How does an antibody hold a surface where exposed tryptophans lie among charged side chains? Covering a nonpolar ring is usually favorable, but covering a charge strips away its water, a cost that a partner must repay. This is the problem posed by a largely helical site on our target, the regulatory protein GemA from Pseudomonadota.

Target sequence: MTDRRRAMIGKLHVARQQIGMAEEDYRAMLARVGEGKTSSTTLTLPQLDRALAEMKRLGFVPKPPQKAGKRPTPTDERERYMAKVEALLADAGRPWEYADATAKRMYQIDKVAWLDLAQLRSLMVALEIEARRHGRGTEPWEK

Starting antibody Fv: VH: QVQLVQSGAEVKKPGASVKVSCKAFGYTFKSFEIHWVRQAPGQGLEWVGWIAPYSGKTNYAQKFQGRVTMTRDTSISTAYMELSRLRSDDTAVYYCARENHLNLRLDIWGQGTMVTVSS VL: DIQMTQSPSSVSASVGDRVTIACRASESVRNFVNWYQQRPGKAPQLLIYAASKLQSGVPSRFSGSGSGTDFTLTINSLQPEDFATYYCQQMYSRRSTFGGGTKLEIK

A model of the two together, with the target as the first chain:
Amino acid sequence: MTDRRRAMIGKLHVARQQIGMAEEDYRAMLARVGEGKTSSTTLTLPQLDRALAEMKRLGFVPKPPQKAGKRPTPTDERERYMAKVEALLADAGRPWEYADATAKRMYQIDKVAWLDLAQLRSLMVALEIEARRHGRGTEPWEK
Amino acid sequence: QVQLVQSGAEVKKPGASVKVSCKAFGYTFKSFEIHWVRQAPGQGLEWVGWIAPYSGKTNYAQKFQGRVTMTRDTSISTAYMELSRLRSDDTAVYYCARENHLNLRLDIWGQGTMVTVSS
Amino acid sequence: DIQMTQSPSSVSASVGDRVTIACRASESVRNFVNWYQQRPGKAPQLLIYAASKLQSGVPSRFSGSGSGTDFTLTINSLQPEDFATYYCQQMYSRRSTFGGGTKLEIK
Repeated sequence: MTDRRRAMIGKLHVARQQIGMAEEDYRAMLARVGEGKTSSTTLTLPQLDRALAEMKRLGFVPKPPQKAGKRPTPTDERERYMAKVEALLADAGRPWEYADATAKRMYQIDKVAWLDLAQLRSLMVALEIEARRHGRGTEPWEK
Repeated sequence: QVQLVQSGAEVKKPGASVKVSCKAFGYTFKSFEIHWVRQAPGQGLEWVGWIAPYSGKTNYAQKFQGRVTMTRDTSISTAYMELSRLRSDDTAVYYCARENHLNLRLDIWGQGTMVTVSS
Repeated sequence: DIQMTQSPSSVSASVGDRVTIACRASESVRNFVNWYQQRPGKAPQLLIYAASKLQSGVPSRFSGSGSGTDFTLTINSLQPEDFATYYCQQMYSRRSTFGGGTKLEIK
């Protein structure tokens, strides 16, 4: 995955959070611009650009780009993990409540959003292992 | 257009029950939790509880345990809050609001339902 | 339950002024604090989430800061439409709570 692709996928995640778009609505938008693809990681660069343009039309206000070479903050990593969890749930046809139930089982914490960064990563990994066992397509976690 | 539309105003006597509805439009109802928040005349906001629409799981403020029941009907994208054994100090506007699970926030609010409890 | 204490309970200010509203949690809520605006006769509207993130469509004159127990909402260059009541809310615990509100009135 190129740095440009990674940045565009990250912007889509930020846009979804900013405008509060439902996972099913987001997937429908991706399918519309991506010729049926429902994961941002499977879109071509032109398809990602069209997806970002649609998010801007719906009210997304992008921030200025960060300087090159800066390491992701803990907040940036958290957003990436949350996006991966959403993708894994969508590929499995599961609602967000499934991830909340997983957090309850693993940590006795009722909401994924309340997990610390290490706990969230472990939950994401658990979902990724489950997806692999059922032959669902997922990209390996980057870092 | 994403919105929550609530049922109309209610007038009740002490000891009765009230059931307020909250219908969702323009988004996938099962994907977002619904919170209920009330506001007595001239007072602040008071959190009542939430319902997870997919599972039906609920969580209530301690003050309302045993008197409030939150339900939903996913086939019509509607959440309900029922408050029993009404008292005059239950007189309030009752709001429903959608929680965004990615960043826990109440980003869409219903117009409110006035419930008046009077002898 | 986690108490959210807002101060002041009311403030009088003029158009163009800068106003700061404080909210204190009785225990750490990390950054799980939201701010809402409520105009008379209207439902609350979300302004700020995660302590400092601006909700889509909210003017940039609104900003939030804080973490742990101490949080502030700042309104720069007040406009006539900003005279309303403001509430903080924690969403860190299983049972959410609101602050008591701050009424912002025209001088």

None of these binders has been made or tested, so all structures and binding effects are predictions. Binder residues are labelled HC (heavy chain) or LC (light chain) and numbered sequentially along each chain, while unlabelled residues belong to GemA. Each mutant is built on the best design so far, initially the starting Fv.

## Mutant 1: HC 54 and 101

We begin with asparagine in place of HC Tyr54 and lysine in place of HC His101. The tyrosine, in CDR-H2, lies against Pro95 and Glu97 and makes a backbone hydrogen bond to the latter. The histidine, in CDR-H3, rests on Trp96.

Note that the pair is expected to weaken the complex. No reliable bound structure emerges, and either mutation could be responsible.

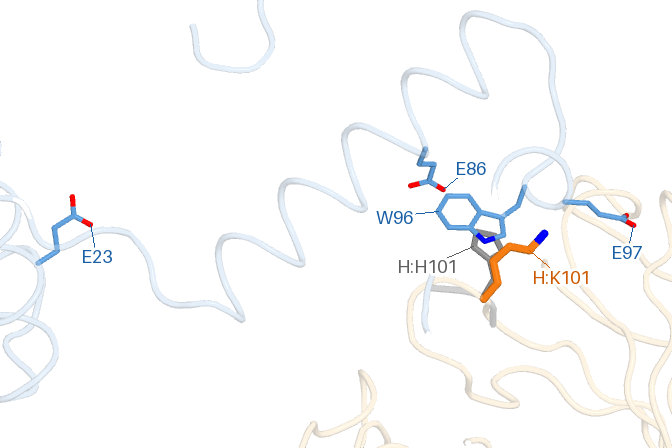
Lysine (orange) in place of HC His101 (gray), with target Glu23, Glu86, Trp96 and Glu97 (blue). Each close-up shows one of several predicted models, with close polar atoms joined by dashes; the text goes by what most predictions agree on, which may be fewer bonds.

## Mutant 2: HC 101

Now take arginine in place of HC His101, changing only this neighbor of Trp96.

The prediction places this mutant below the best design so far. Its binding geometry is uncertain, but a compact ring may fit beside the tryptophan better than a long, charged chain.

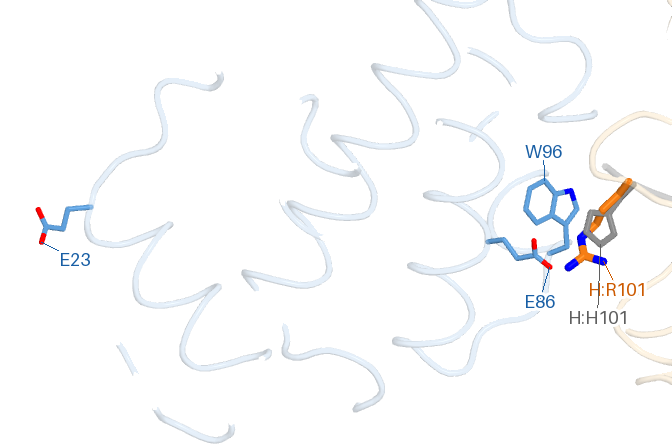
Arginine in place of HC His101, with target Glu23, Glu86 and Trp96.

## Mutant 3: HC 54

Tryptophan in place of HC Tyr54 enlarges the ring that meets Pro95 and Glu97.

If the binder takes on this mutation, its engagement is predicted to be severely impaired. The complex cannot be modelled with confidence. Perhaps the fused rings are too broad and rigid for the space.

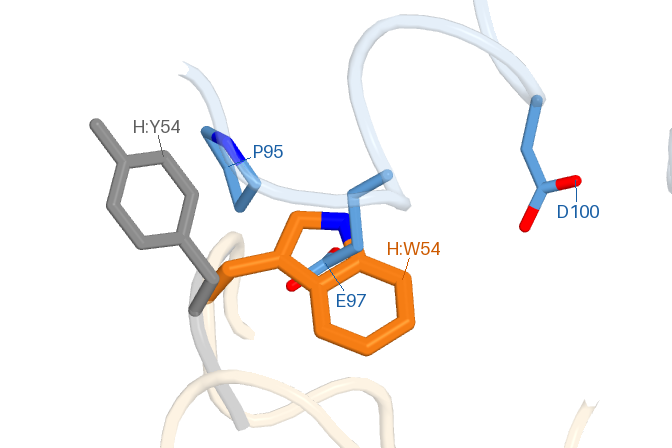
Tryptophan in place of HC Tyr54, laid onto the earlier pose, with target Pro95, Glu97 and Asp100.

## Mutant 4: HC 28

Isoleucine in place of HC Thr28 removes a hydroxyl from a CDR-H1 residue that touches Glu24.

This mutation tends, in the model, to leave binding about where it was, and it is not kept. The isoleucine finds no lasting partner and the binder shifts, losing the HC Tyr54 hydrogen bond to Glu97 and the contact of LC Arg94 with Trp114. These interactions may contribute little.

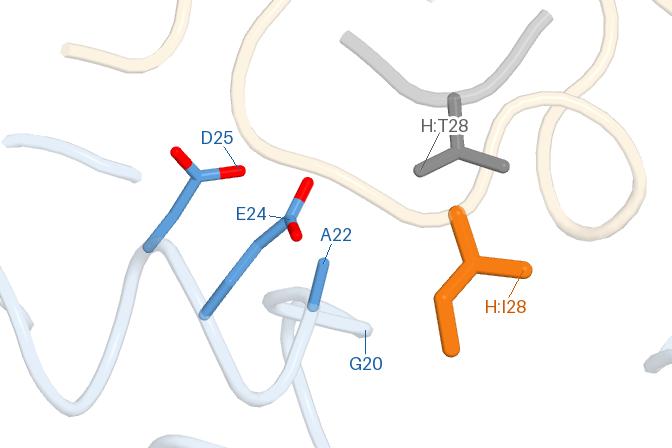
Isoleucine in place of HC Thr28, with target Ala22, Glu24 and Asp25.

## Mutant 5: HC 104 and 105

CDR-H3 receives phenylalanine in place of HC Leu104 and tryptophan in place of HC Arg105. The leucine nestles against Lys111, Ala113 and Trp114, while the arginine only skims Gln17 through Gly20.

This mutant's predicted affinity sinks below that of the best design so far. Crowding is plausible, but there is no dependable structure to show which ring might cause it.

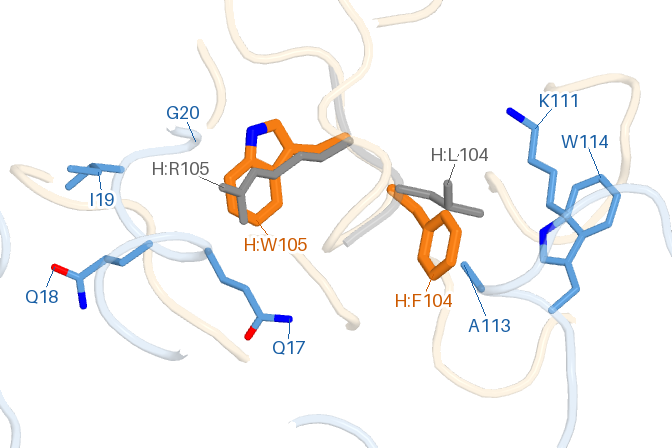
Phenylalanine in place of HC Leu104 and tryptophan in place of HC Arg105, laid onto the earlier pose, with target Gln17 through Gly20, Lys111, Ala113 and Trp114.

## Mutant 6: HC 30 and LC 49

Next come glutamate in place of HC Lys30, which grazes Glu97 from CDR-H1, and asparagine in place of LC Tyr49, a framework residue without a stable target contact.

Once both are made, the binder is expected to grip about as tightly as before, and neither is kept. The glutamate only brushes Pro95 and Glu97, and the asparagine has no regular partner. Both positions seem peripheral.

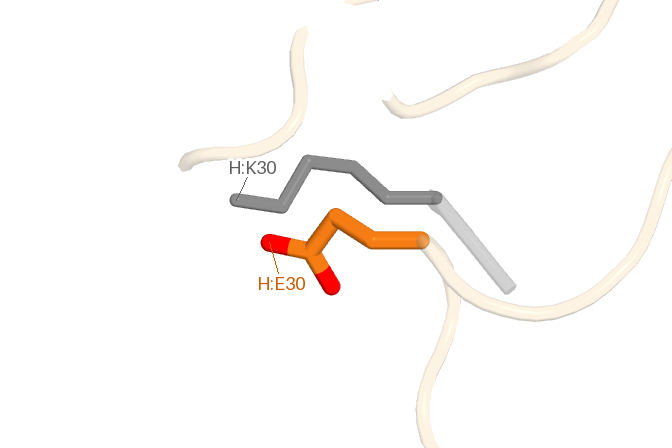
Glutamate in place of HC Lys30, with no target residue near enough to draw.

## Mutant 7: HC 104

Valine in place of HC Leu104 shortens the side chain that meets Lys111, Ala113 and Trp114.

Note that this is expected to weaken the complex. The bound arrangement is unresolved, but valine probably lacks the reach to cover this patch. Together with mutant 5, this suggests that shape matters as well as hydrophobicity.

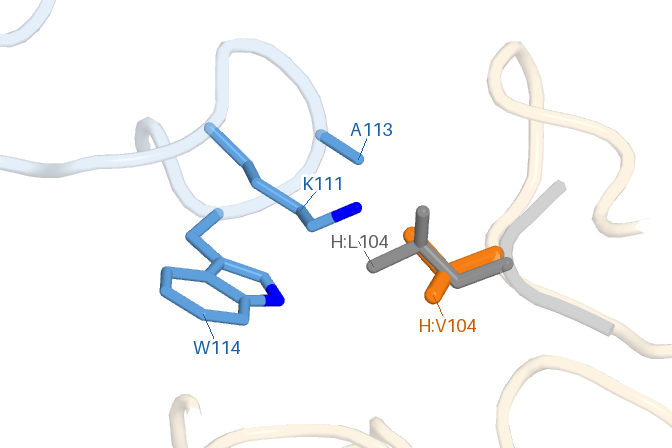
Valine in place of HC Leu104, with target Lys111, Ala113 and Trp114.

## Mutant 8: HC 31 and 54

Here we put lysine in place of HC Ser31 and methionine in place of HC Tyr54. The serine, in CDR-H1, lightly touches Ala22 and Glu24, and the tyrosine covers Pro95 and Glu97.

The calculation places the pair below the best design so far. It yields no trustworthy geometry, and this mutant alone cannot separate the two effects.

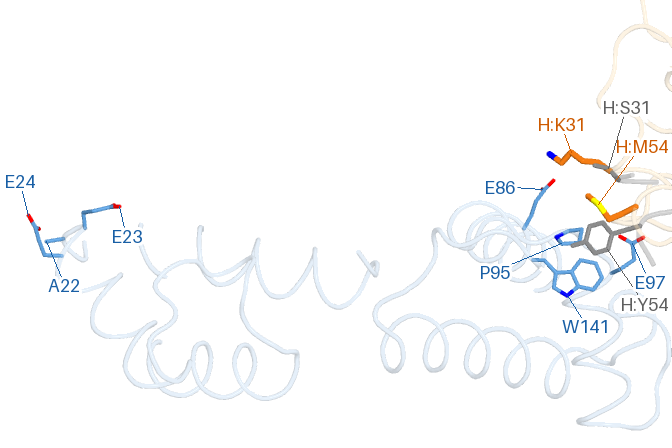
Lysine in place of HC Ser31 and methionine in place of HC Tyr54, with target residues including Ala22, Glu24, Pro95 and Glu97.

## Mutant 9: LC 92 and 95

CDR-L3 receives serine in place of LC Tyr92 and tyrosine in place of LC Arg95. The original tyrosine makes a backbone hydrogen bond to Trp114, whereas the arginine has no consistent target contact.

If the binder takes on both, its predicted engagement is enhanced, making this the best design so far. LC Ser92 merely grazes Trp114, LC Tyr95 finds no steady partner, and LC Arg94 loses its packing against Trp114. These contacts do not explain the gain.

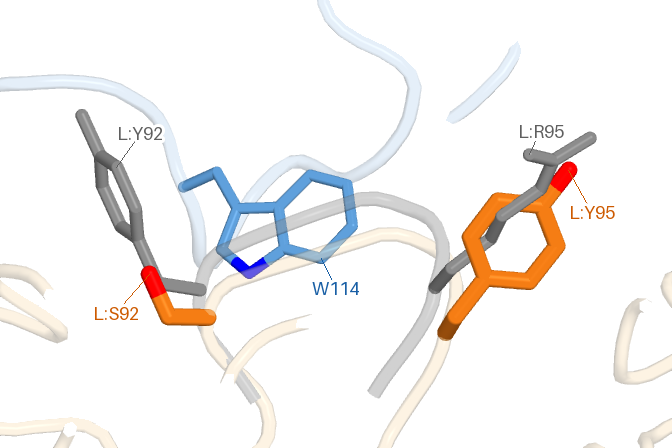
Serine in place of LC Tyr92 and tyrosine in place of LC Arg95, with target Trp114.

## Mutant 10: HC 102 and LC 95

Consider isoleucine in place of HC Leu102, with arginine restored in place of LC Tyr95. The leucine, in CDR-H3, leans on Glu86 and Trp96, and the tyrosine has no firm contact.

The pair tends to improve computed binding, and both are carried forward. Isoleucine keeps the leucine's partners and adds Met82, while LC Arg94 settles against Asp110 and Trp114. Branching nearer the backbone may suit the nonpolar surface of Met82 and Trp96, though the restored arginine could also contribute.

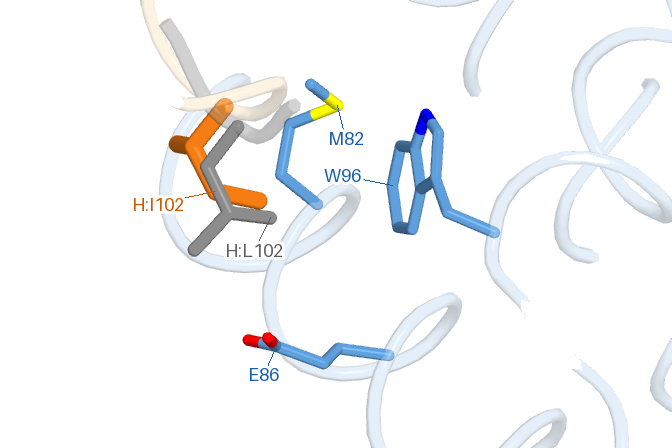
Isoleucine in place of HC Leu102, with target Met82, Glu86 and Trp96.

## Mutant 11: HC 31 and LC 92

This mutant has aspartate in place of HC Ser31 and phenylalanine in place of LC Ser92. The first serine now brushes Pro95 and Trp96, and the second Trp114.

Its predicted affinity sinks far below that of the best design so far, with no convincing bound structure. A new negative charge near an acidic surface could be costly, as could renewed bulk beside Trp114.

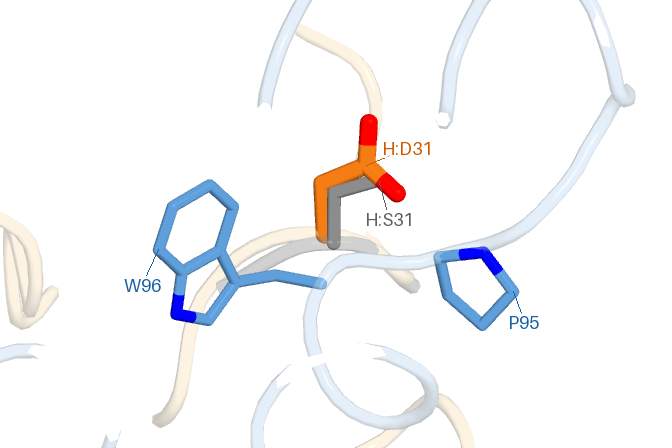
Aspartate in place of HC Ser31, laid onto the earlier pose, with target Pro95 and Trp96.

## Mutant 12: HC 99

Leucine in place of HC Glu99 changes a CDR-H3 residue that forms a salt bridge with Lys111.

Once this mutation is made, the binder is expected to grip more tightly, and it becomes the best design so far. Leucine hardly reaches Lys111, and LC Arg94 loses its packing against Asp110 and Trp114. However, HC Ser31 gains a backbone-to-backbone hydrogen bond with Trp96, and HC Phe32 now rests on that tryptophan.

Why might a salt bridge be dispensable? HC Glu33 also pairs with Lys111, so a second carboxylate may cost more to dehydrate than it returns. Removing it may also help CDR-H1 settle onto Trp96.

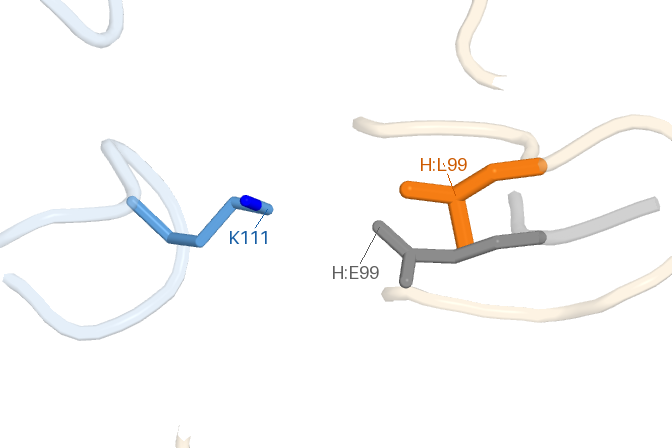
Leucine in place of HC Glu99, with target Lys111.

## Mutant 13: HC 31 and 102

Now take arginine in place of HC Ser31 and tyrosine in place of HC Ile102. The serine bonds to the Trp96 backbone, and the isoleucine sits against Met82 and Trp96.

Note that the pair is expected to weaken the complex. Arginine forms a salt bridge with Glu86, and tyrosine contacts Met82 and Glu86. Both positions thus give up Trp96, a loss the new ion pair apparently cannot offset.

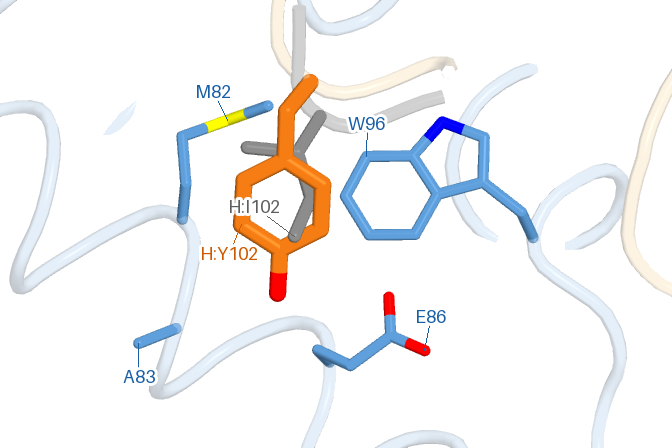
Tyrosine in place of HC Ile102, with target Met82, Ala83, Glu86 and Trp96.

## Mutant 14: HC 101

Tyrosine in place of HC His101 offers Trp96 a different aromatic neighbor.

The prediction places it below the best design so far. Tyrosine keeps Trp96 and also reaches Lys111, so lost contact is no explanation. Since arginine also fares worse here, histidine's small size or hydrogen-bonding pattern may matter.

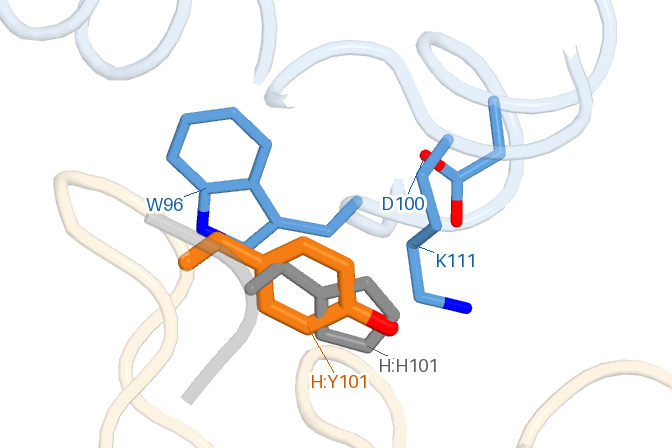
Tyrosine in place of HC His101, with target Trp96, Asp100 and Lys111.

## Mutant 15: HC 54

Lysine in place of HC Tyr54 puts a positive charge where a ring lies on Pro95.

If the binder takes on this mutation, its modelled engagement is greatly impaired. It docks differently, with the lysine forming a salt bridge to Glu79. That pairing probably cannot make up for leaving the original arrangement.

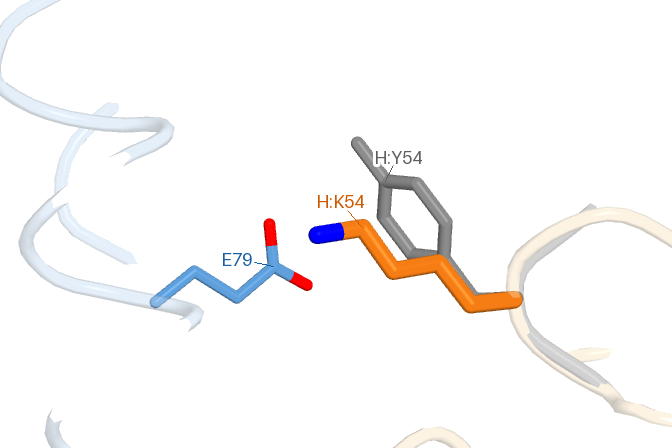
Lysine in place of HC Tyr54, with the old binder laid onto the new pose and target Glu79 shown.

## Mutant 16: HC 102 and LC 92

Consider arginine in place of HC Ile102, which contacts Met82 and Trp96, and phenylalanine in place of LC Ser92, at the edge of Trp114.

Together they tend to worsen predicted binding. Arginine lies along Met82, Ala83 and Glu86 and forms a salt bridge with the last, while phenylalanine only skims Trp114. Trp96 loses its contacts with HC positions 31, 32 and 102. That loss is a plausible cause, although the phenylalanine may share the blame.

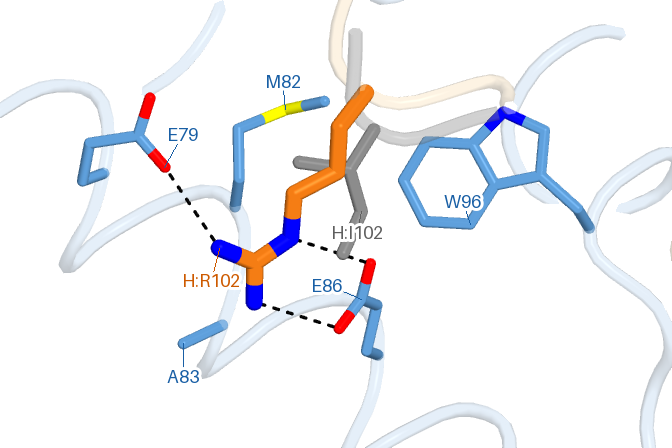
Arginine in place of HC Ile102, with target Met82, Ala83, Glu86 and Trp96.

## Mutant 17: HC 54 and LC 93

Here we have methionine in place of HC Tyr54, the partner of Pro95, and arginine in place of LC Ser93, which grazes Trp114 from CDR-L3.

Predicted affinity stays roughly level with the best design so far, and neither mutation is kept. Methionine contacts Pro95 and Glu97, with a backbone hydrogen bond to the latter, while arginine remains marginal. A flexible nonpolar chain can apparently stand in for the ring. This casts suspicion on HC Lys31 in mutant 8, though the backgrounds differ.

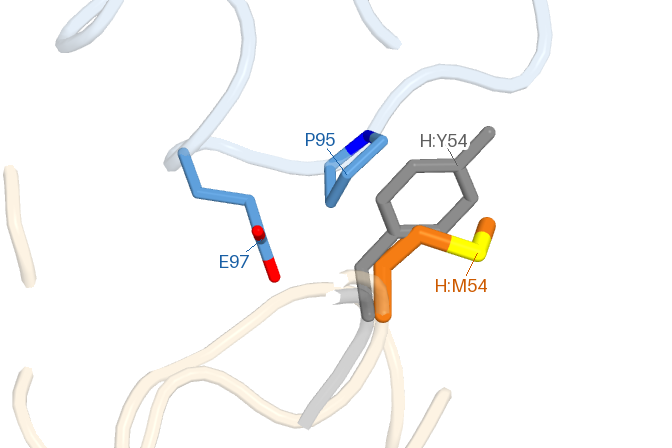
Methionine in place of HC Tyr54, with target Pro95 and Glu97.

## What GemA asks of a binder

The overall best is mutant 12, predicted to bind far better than the start. It carries serine in place of LC Tyr92, isoleucine in place of HC Leu102 and leucine in place of HC Glu99.

Its sequence: VH: QVQLVQSGAEVKKPGASVKVSCKAFGYTFKSFEIHWVRQAPGQGLEWVGWIAPYSGKTNYAQKFQGRVTMTRDTSISTAYMELSRLRSDDTAVYYCARLNHINLRLDIWGQGTMVTVSS VL: DIQMTQSPSSVSASVGDRVTIACRASESVRNFVNWYQQRPGKAPQLLIYAASKLQSGVPSRFSGSGSGTDFTLTINSLQPEDFATYYCQQMSSRRSTFGGGTKLEIK

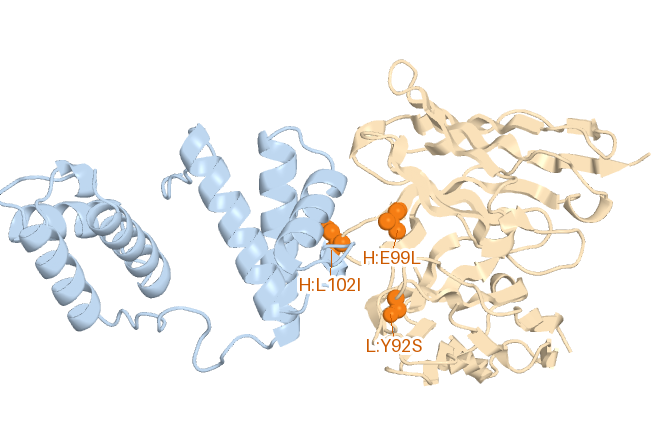
The whole final complex, with GemA pale blue, the binder pale orange and side chains that differ from the start as orange spheres.

The predictions favor a close fit around two target tryptophans. Trp96 is held by the HC Ser31 backbone, HC Phe32, HC His101 and HC Ile102, which also reaches Met82. Trp114 and Ala113 are covered by HC Leu104 and LC Phe32, with hydrogen bonds to Trp114 from LC Arg30 and LC Met91. Around these patches, HC Ala52 and HC Ser55 meet Glu97, and salt bridges join HC Glu33 to Lys111, LC Lys53 to Glu79 and LC Arg94 to Asp110.

Single mutations support histidine at HC 101, leucine at HC 99 and HC 104, and tyrosine at HC 54. Paired mutations suggest, less firmly, isoleucine at HC 102, small serines at HC 31 and LC 92, and tolerance for methionine at HC 54.

The predictions disfavor tryptophan or lysine at HC 54, larger side chains at HC 101 and a shorter one at HC 104. They also caution against charged residues at HC 31 or HC 102, where a new salt bridge can come at the expense of contact with Trp96.